User: The target is a DUF7344 domain-containing protein from Halobacteriales.

Target sequence: MERPPASATMDLSLEDALDCLSNKRRRHTIDIVDASDEPLSLSAVAERVAARQYDVDRDAVTGKQRKAVYTGLYQAHMGKLTAVDAVAFDERAKVLEPAENTAGLAHTLRWLRTQFSGGQRERPRP

Starting nanobody, numbered sequentially along the chain: EVQLVESGGGLVQAGGSLRLSCAASGFTFSKSAMTWYRQAPGKEREWVAAIFGSGETNYADSVKGRFTISRDNSKNTVYLQMNSLKPEDTAVYYCNVGARSGSRGFPEYWGQGTQVTVSS

Backbone model:
Amino acid sequence: MERPPASATMDLSLEDALDCLSNKRRRHTIDIVDASDEPLSLSAVAERVAARQYDVDRDAVTGKQRKAVYTGLYQAHMGKLTAVDAVAFDERAKVLEPAENTAGLAHTLRWLRTQFSGGQRERPRP
Amino acid sequence: EVQLVESGGGLVQAGGSLRLSCAASGFTFSKSAMTWYRQAPGKEREWVAAIFGSGETNYADSVKGRFTISRDNSKNTVYLQMNSLKPEDTAVYYCNVGARSGSRGFPEYWGQGTQVTVSS
């Protein structure tokens, strides 16, 4: 099911949005969850984030790389993402889904990347 | 309407095996993450295992290596194979699909549960 267009104004302060978007792993996570048509495990998200961070295909992501990203997402980033409804997370089952602000933040990221010469290098892999 | 119906529970001796089934309807099963929970008398409901549309699985530490979650998308059914059962596994087992913390879109749905009793 196609998500509705993002609202013109998110119920989220500019400061909180910018803080959320200030970290590459959080930005990748938002893009990955926004593009998915089904719930994702934290392991699946970590693999896809690692592929983007290390610029490799998903099947070339090492166990060490995946575990490092997984640990960082779980310990450092998931709380920040859920606090601003950037993703929904079931901590027990390790399930990620879109939340209220996922689409709006993903849209904002796509626009922001067009405004900087380096933004095209960060474009999500298919 | 979403419906989840668990079956396959029963009485079994410690060390034995049981296979639980959860028949699902009313949603796009192949794209859902399906979850088993259990609740022992006097205790809070406890997460057991999850299976994603991709086939990826996650398990609680207390059941890792003994339980196997699987799905059959042609039958809209999720299974829980329980081996090496212990008295501590005695509980009502529930399957679940739905909303997670922070999710706004899909309501949470639960089955009515199936009783598993493991005698020592």

Every structure and outcome here reflects a computer model's view of the interface, with nothing measured in a lab.

Does S103E do anything to binding?

Model: Yes, it is predicted to weaken it. The binder's Ser103, in CDR3, only grazes the target's Ala88 and Pro98. With glutamate, the model cannot place the binder reliably. Extra negative charge may be unwelcome near this acidic surface. The starting design remains the incumbent, the best so far.

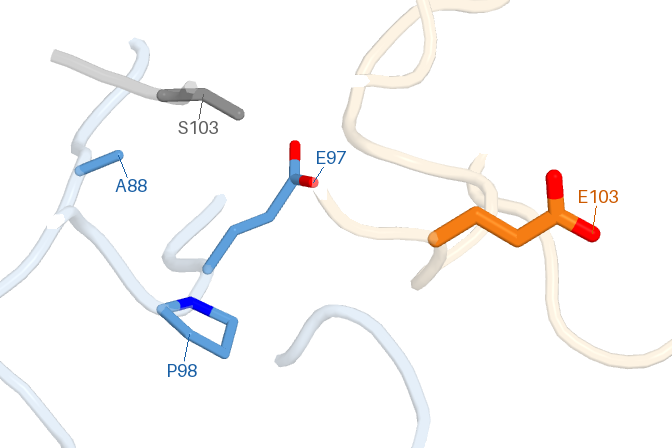
S103E laid onto the earlier pose, with the old side chain gray, the new one orange and the target's Ala88, Glu97 and Pro98 blue. Dashes in these pictures mark polar contacts in a single prediction; the discussion ignores those that don't recur across predictions.

User: What verdict would you give S30K/G98R/S101I?

Model: Very favourable: predicted binding rises sharply, and all three mutations enter the incumbent. The binder's Gly98 hardly reached the target's Glu97, whereas Arg98 forms salt bridges with Asp90 and Glu97 and lies against Val95. The pose shifts, and the binder's Phe106 settles onto the target's Asp37, Glu38 and Pro39. Binder position 30 still just brushes Glu38, and 101 still has no lasting contact. Arginine looks the likeliest contributor, but the round does not isolate it.

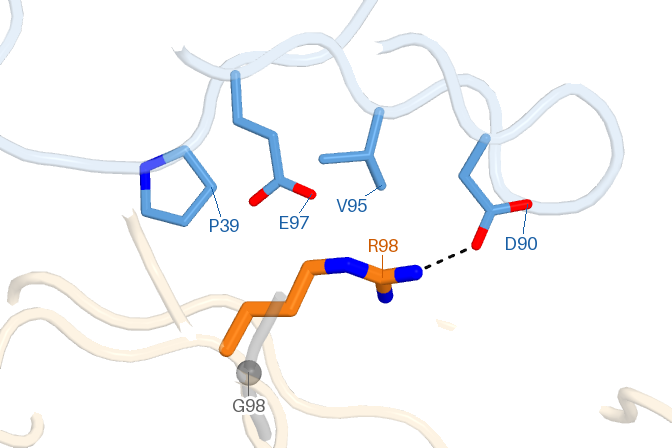
G98R near the target's Pro39, Asp90, Val95 and Glu97, with the old binder laid onto the new pose.

User: I need a binder at least as good as the incumbent. Does F52I/R104Q/F106I clear that bar?

Model: No, it is predicted to fall far short. The binder's Phe52, in CDR2, rests on the target's Leu40, Ser41 and Val95. In CDR3, Arg104 pairs with the target's Asp34, and Phe106 covers Asp37 to Pro39, Glu97 and Pro98. The variant gives up two flat rings and a charge together, and no dependable pose emerges.

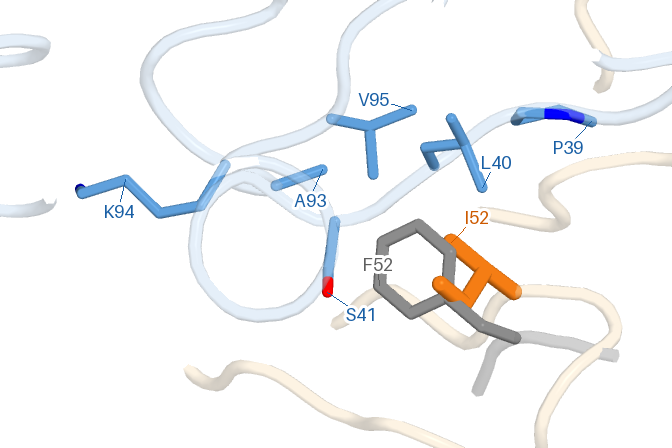
F52I beside the target's Pro39 to Ser41 and Ala93 to Val95.

User: Does S32G/F52I/F106Y change binding?

Model: Yes, the model expects much weaker binding and finds no convincing arrangement. The binder's Ser32 only skims the target's Pro39, though glycine could loosen CDR1. Tyrosine keeps the ring at binder position 106 but adds a hydroxyl to accommodate, while isoleucine removes the ring at 52. Any of these could contribute.

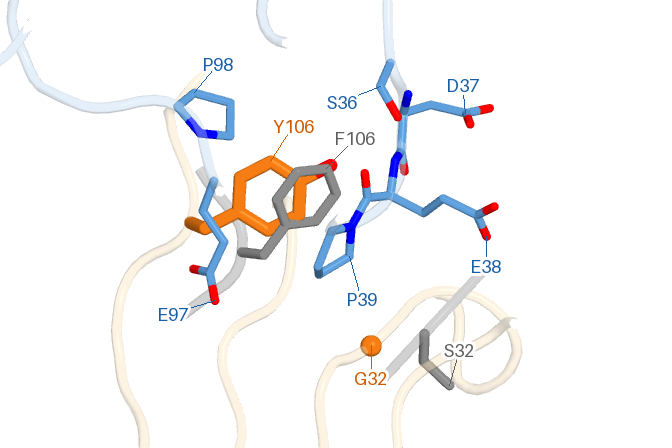
F106Y and S32G with the target's Ser36 to Pro39, Glu97 and Pro98.

User: How would you judge F52W/R98H/R100D?

Model: Strongly unfavourable, with a steep predicted drop and an uncertain pose. On the binder, tryptophan needs more room than Phe52, and a short, mostly neutral histidine is unlikely to reproduce Arg98's salt bridges. Arg100 hovers by the target's Ser36, Asp37 and Pro98, so aspartate there could bring like charges together. These effects cannot be separated.

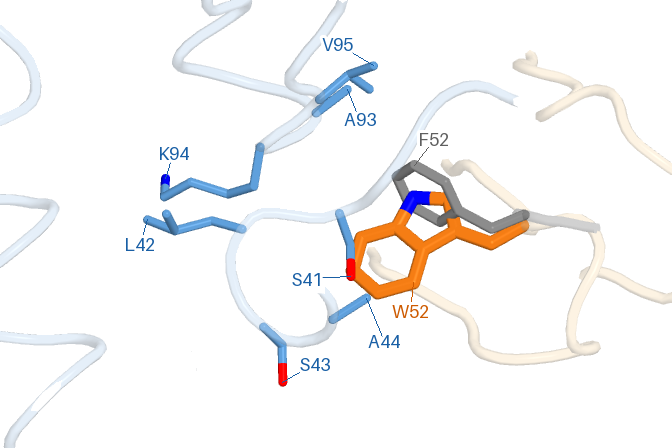
F52W laid onto the earlier pose, near the target's Ser41 to Ala44 and Ala93 to Val95.

User: Does F52I/R98I/F106Y at least match the incumbent?

Model: No, predicted binding is far lower, and the binder has no trustworthy placement. Ile98 cannot form the binder's salt bridges to the target's Asp90 and Glu97, and both phenylalanine contacts change too. Every variant with F52I has fared badly, but always with other mutations, so its own share is unknown.

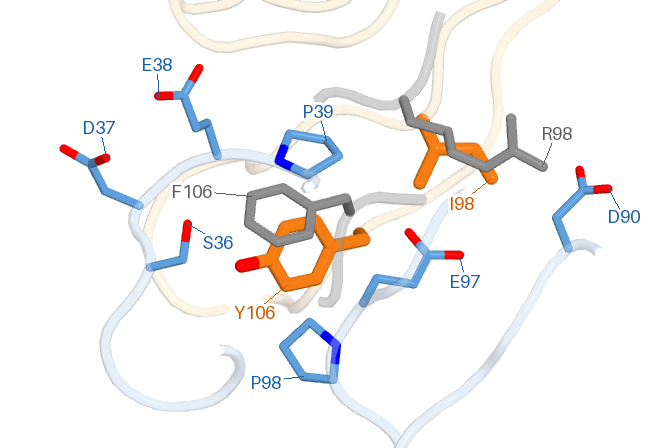
F106Y and R98I laid onto the earlier pose, with the target's Ser36 to Pro39, Asp90, Glu97 and Pro98.

User: Does K31A/S32A/F52L have any effect?

Model: Yes, it greatly weakens predicted binding, leaving the pose unresolved. The binder's Lys31, in CDR1, lies along the target's Asp37 and Glu38 and forms a salt bridge with Asp37. Alanine has neither that reach nor that charge. The binder also loses Ser32's hydroxyl and Phe52's ring, so the cause is not pinned down.

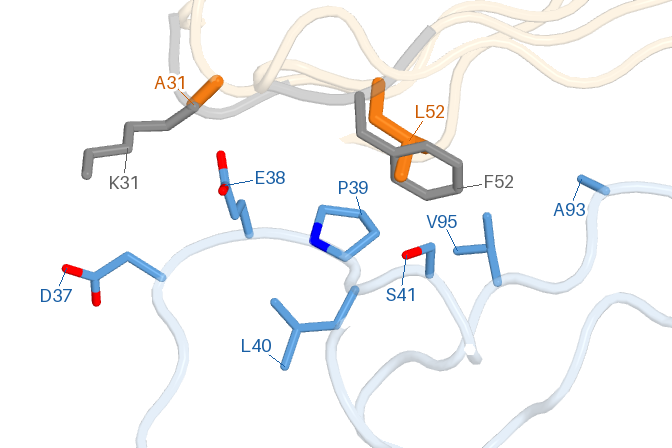
F52L and K31A with the target's Asp37 to Ser41, Ala93 and Val95.

User: What is your verdict on F52L alone?

Model: Unfavourable; predicted binding goes down. The binder's Leu52 keeps the target's Ser41 and Val95 but loses Leu40. The binder's Arg98 trades its packing against Asp90 and Val95 for Glu97, and Asn58 moves against the target's Ala93. Leucine seems to fill this patch less completely than phenylalanine. The loss is milder than in the previous round, suggesting that the CDR1 mutations added to it there.

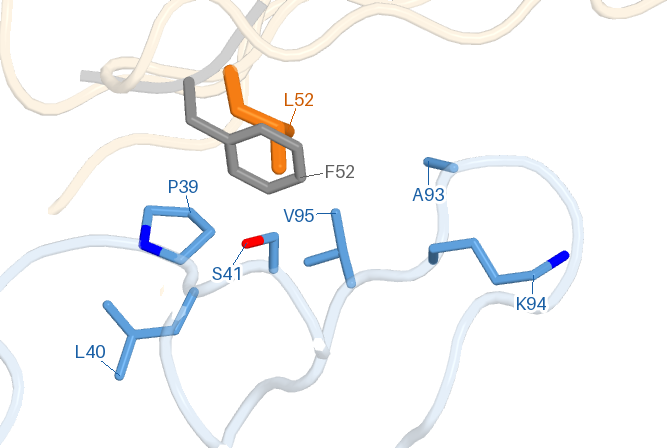
F52L beside the target's Pro39 to Ser41 and Ala93 to Val95.

User: Is K31V at least as good as the incumbent?

Model: No, it is predicted to be far worse, with no reliable docking. Valine is short and uncharged, so it cannot replace the salt bridge from the binder's Lys31 to the target's Asp37. As a lone mutation, it suggests that this acidic loop favors a long, positive partner.

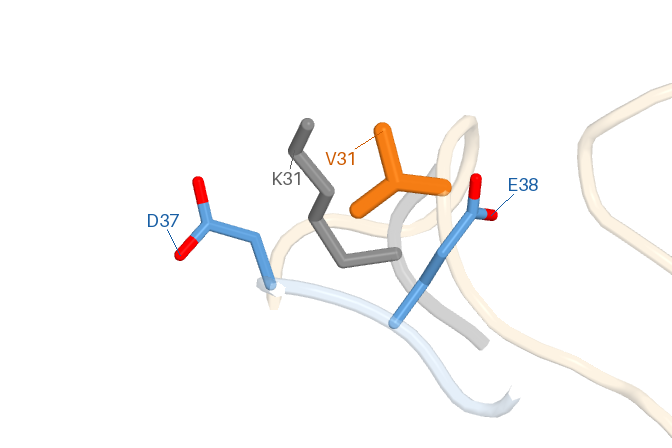
K31V next to the target's Asp37 and Glu38.

User: Does E56N do anything to binding?

Model: Yes, modelled binding weakens drastically, and the pose becomes uncertain. The binder's Glu56, in CDR2, hydrogen-bonds to the target's Ser41. Asparagine can also form hydrogen bonds, but it is shorter and neutral, so the bond may depend on glutamate's reach or charge. Even this acidic target has a place for an acidic partner.

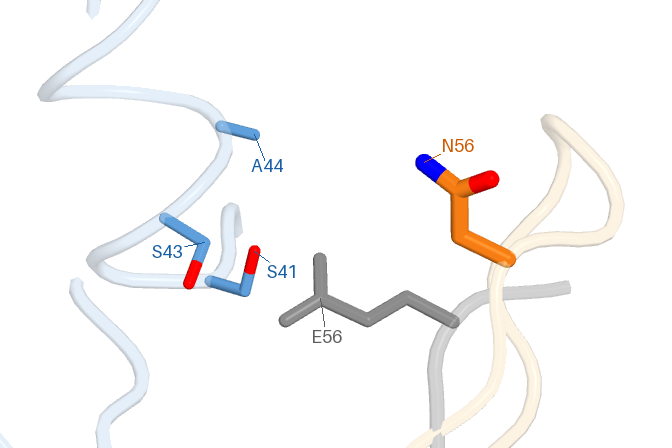
E56N near the target's Ser41, Ser43 and Ala44.

User: What verdict does A33L/R98W/E108K get?

Model: Favourable; predicted binding goes up, making this the incumbent. The binder's Ala33 touched only the target's Pro39, while Leu33 also reaches Val95. Trp98 gives up arginine's salt bridges but spreads across the target's Pro39, Asp90, Val95 and Glu97. The binder's Glu108 had no stable contact, whereas Lys108 pairs with Glu97. Fuller nonpolar packing and a relocated positive charge plausibly help, though no mutation can be credited alone.

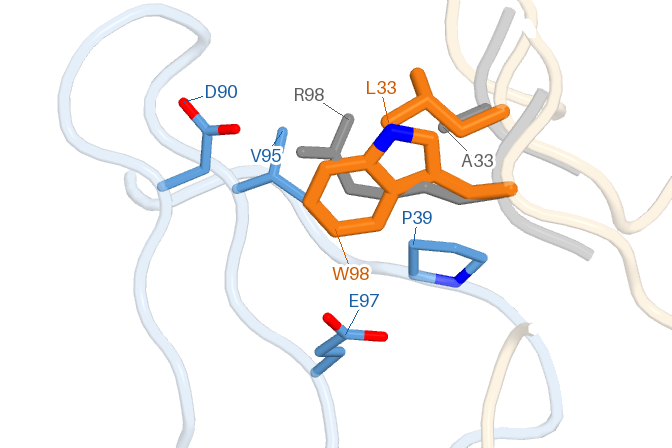
R98W and A33L with the target's Pro39, Asp90, Val95 and Glu97.

User: Does A50R/N58A/K108N meet the incumbent's standard?

Model: No, it misses by a wide margin in the prediction, and no credible pose remains. The binder's Ala50 sits just off the target's Ala93, where arginine may be too bulky. Alanine removes the hydrogen bond from the binder's Asn58 to Ala93's backbone, and Asn108 cannot keep the salt bridge to the target's Glu97. Their separate costs are unknown.

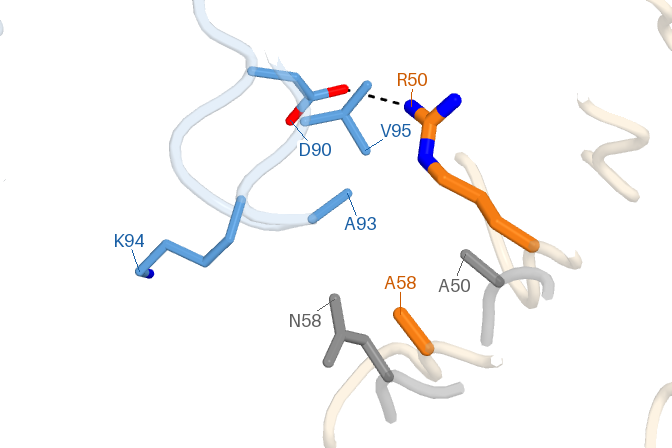
A50R and N58A near the target's Asp90 and Ala93 to Val95.

User: Does K30Q affect binding?

Model: Not really, it is predicted to be neutral. Lysine and glutamine at binder position 30 both make only glancing contact with the target's Glu38. Charge appears to matter little here, in contrast to neighbouring Lys31. The incumbent keeps Lys30.

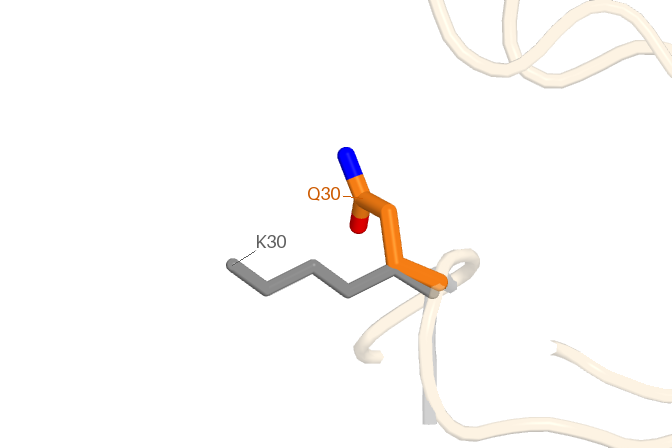
K30Q, with no target residue close enough to be drawn.

User: How do you rate F106R?

Model: Very unfavourable; computed binding plunges. The binder's Phe106 spans the target's Asp37, Glu38, Pro39, Glu97 and Pro98, but arginine holds on to none of them. The pose shifts, and the binder's Lys108 loses its salt bridge to Glu97. Despite the surrounding acids, this spot seems to want a ring against its prolines and side-chain carbons.

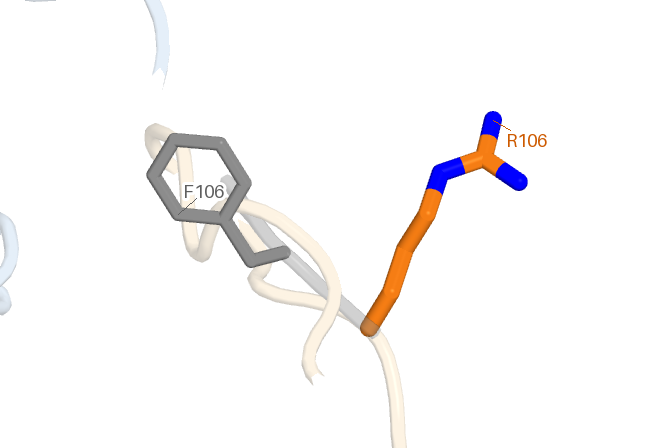
F106R with the old binder laid onto the new pose and no target residue close enough to be drawn.

User: Does R100Y hold up against the incumbent?

Model: Yes, it is predicted to roughly match it. The binder's Arg100 lightly touches the target's Ser36 and Asp37, while tyrosine sits more firmly against Asp37. That extra contact may merely offset the lost charge, or the position may contribute little. Arg100 stays.

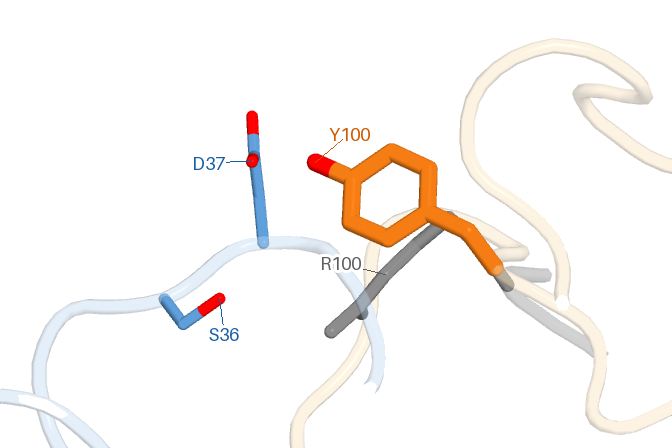
R100Y beside the target's Ser36 and Asp37.

User: Does L33W make any difference?

Model: Yes, it severely weakens predicted binding, and the model cannot settle on a pose. The binder's Leu33 fits against the target's Pro39 and Val95. Since both alanine and leucine are accommodated here, tryptophan probably overfills the space.

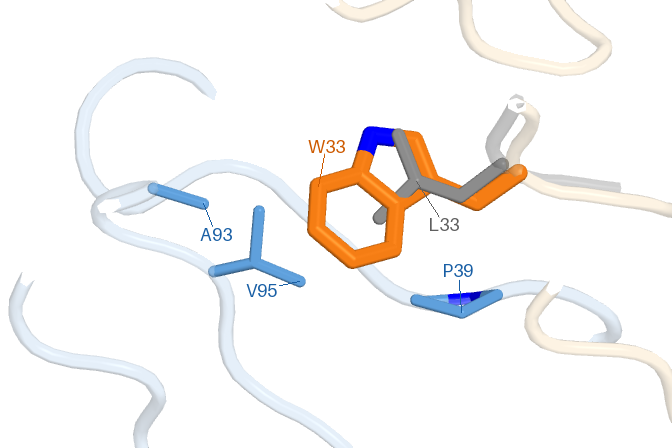
L33W with the target's Pro39, Ala93 and Val95.

User: What verdict would you give W98L?

Model: Favourable; predicted binding rises, and it becomes the incumbent. The binder's Leu98 keeps the target's Pro39 and Glu97 but releases Asp90 and Val95, and Lys108 loses its salt bridge. Meanwhile, the binder's Phe52 and Asn58 close onto the target's Ala93, and Arg100 onto Asp37. The smaller side chain may let its neighbours seat better, outweighing the lost contacts.

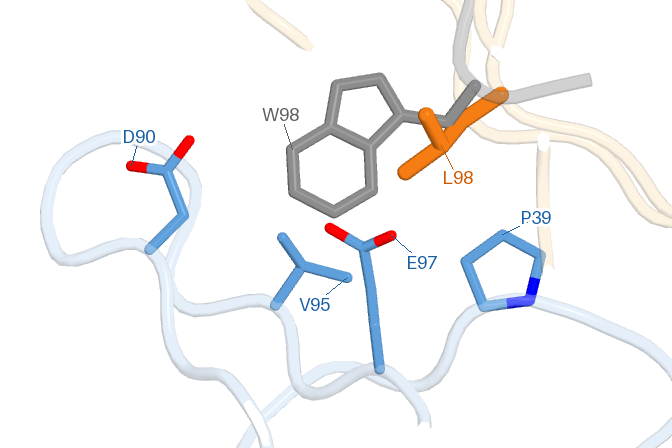
W98L with the target's Pro39, Asp90, Val95 and Glu97.

User: Which design is best overall, and what does this target want?

Model: The best carries S30K/A33L/G98L/S101I/E108K. It has a confidently modelled interface and is predicted to bind far better than the start.

Its sequence: EVQLVESGGGLVQAGGSLRLSCAASGFTFKKSLMTWYRQAPGKEREWVAAIFGSGETNYADSVKGRFTISRDNSKNTVYLQMNSLKPEDTAVYYCNVLARIGSRGFPKYWGQGTQVTVSS

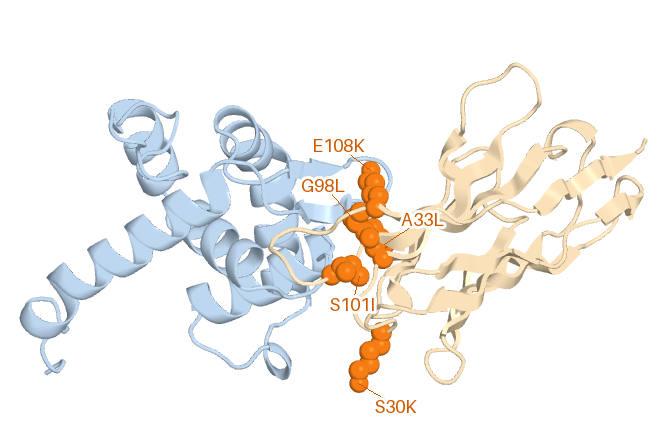
The whole final complex, with the target pale blue, the binder pale orange and side chains that differ from the start as orange spheres.

The predictions favor well-fitted nonpolar side chains around the target's Pro39 and Val95: phenylalanine at binder positions 52 and 106, and leucine at 33 and 98. Around that core, they favor a long positive residue at binder position 31 for the target's Asp37, and glutamate at 56 for Ser41.

Other contacts are present but not tested singly. The binder's Arg104 pairs with the target's Asp34, Asn58 bonds to Ala93's backbone, and framework residues Tyr37 and Trp47 engage Arg92. Binder positions 30 and 100 tolerate glutamine and tyrosine, respectively, and the best design does without a salt bridge from 108.

The predictions argue against tryptophan at binder position 33, leucine at 52, arginine at 106, glutamate at 103, and short neutral replacements for Lys31 or Glu56. On this acidic surface, they favor charge where it meets a specific partner, and a snug fit over sheer size in the core.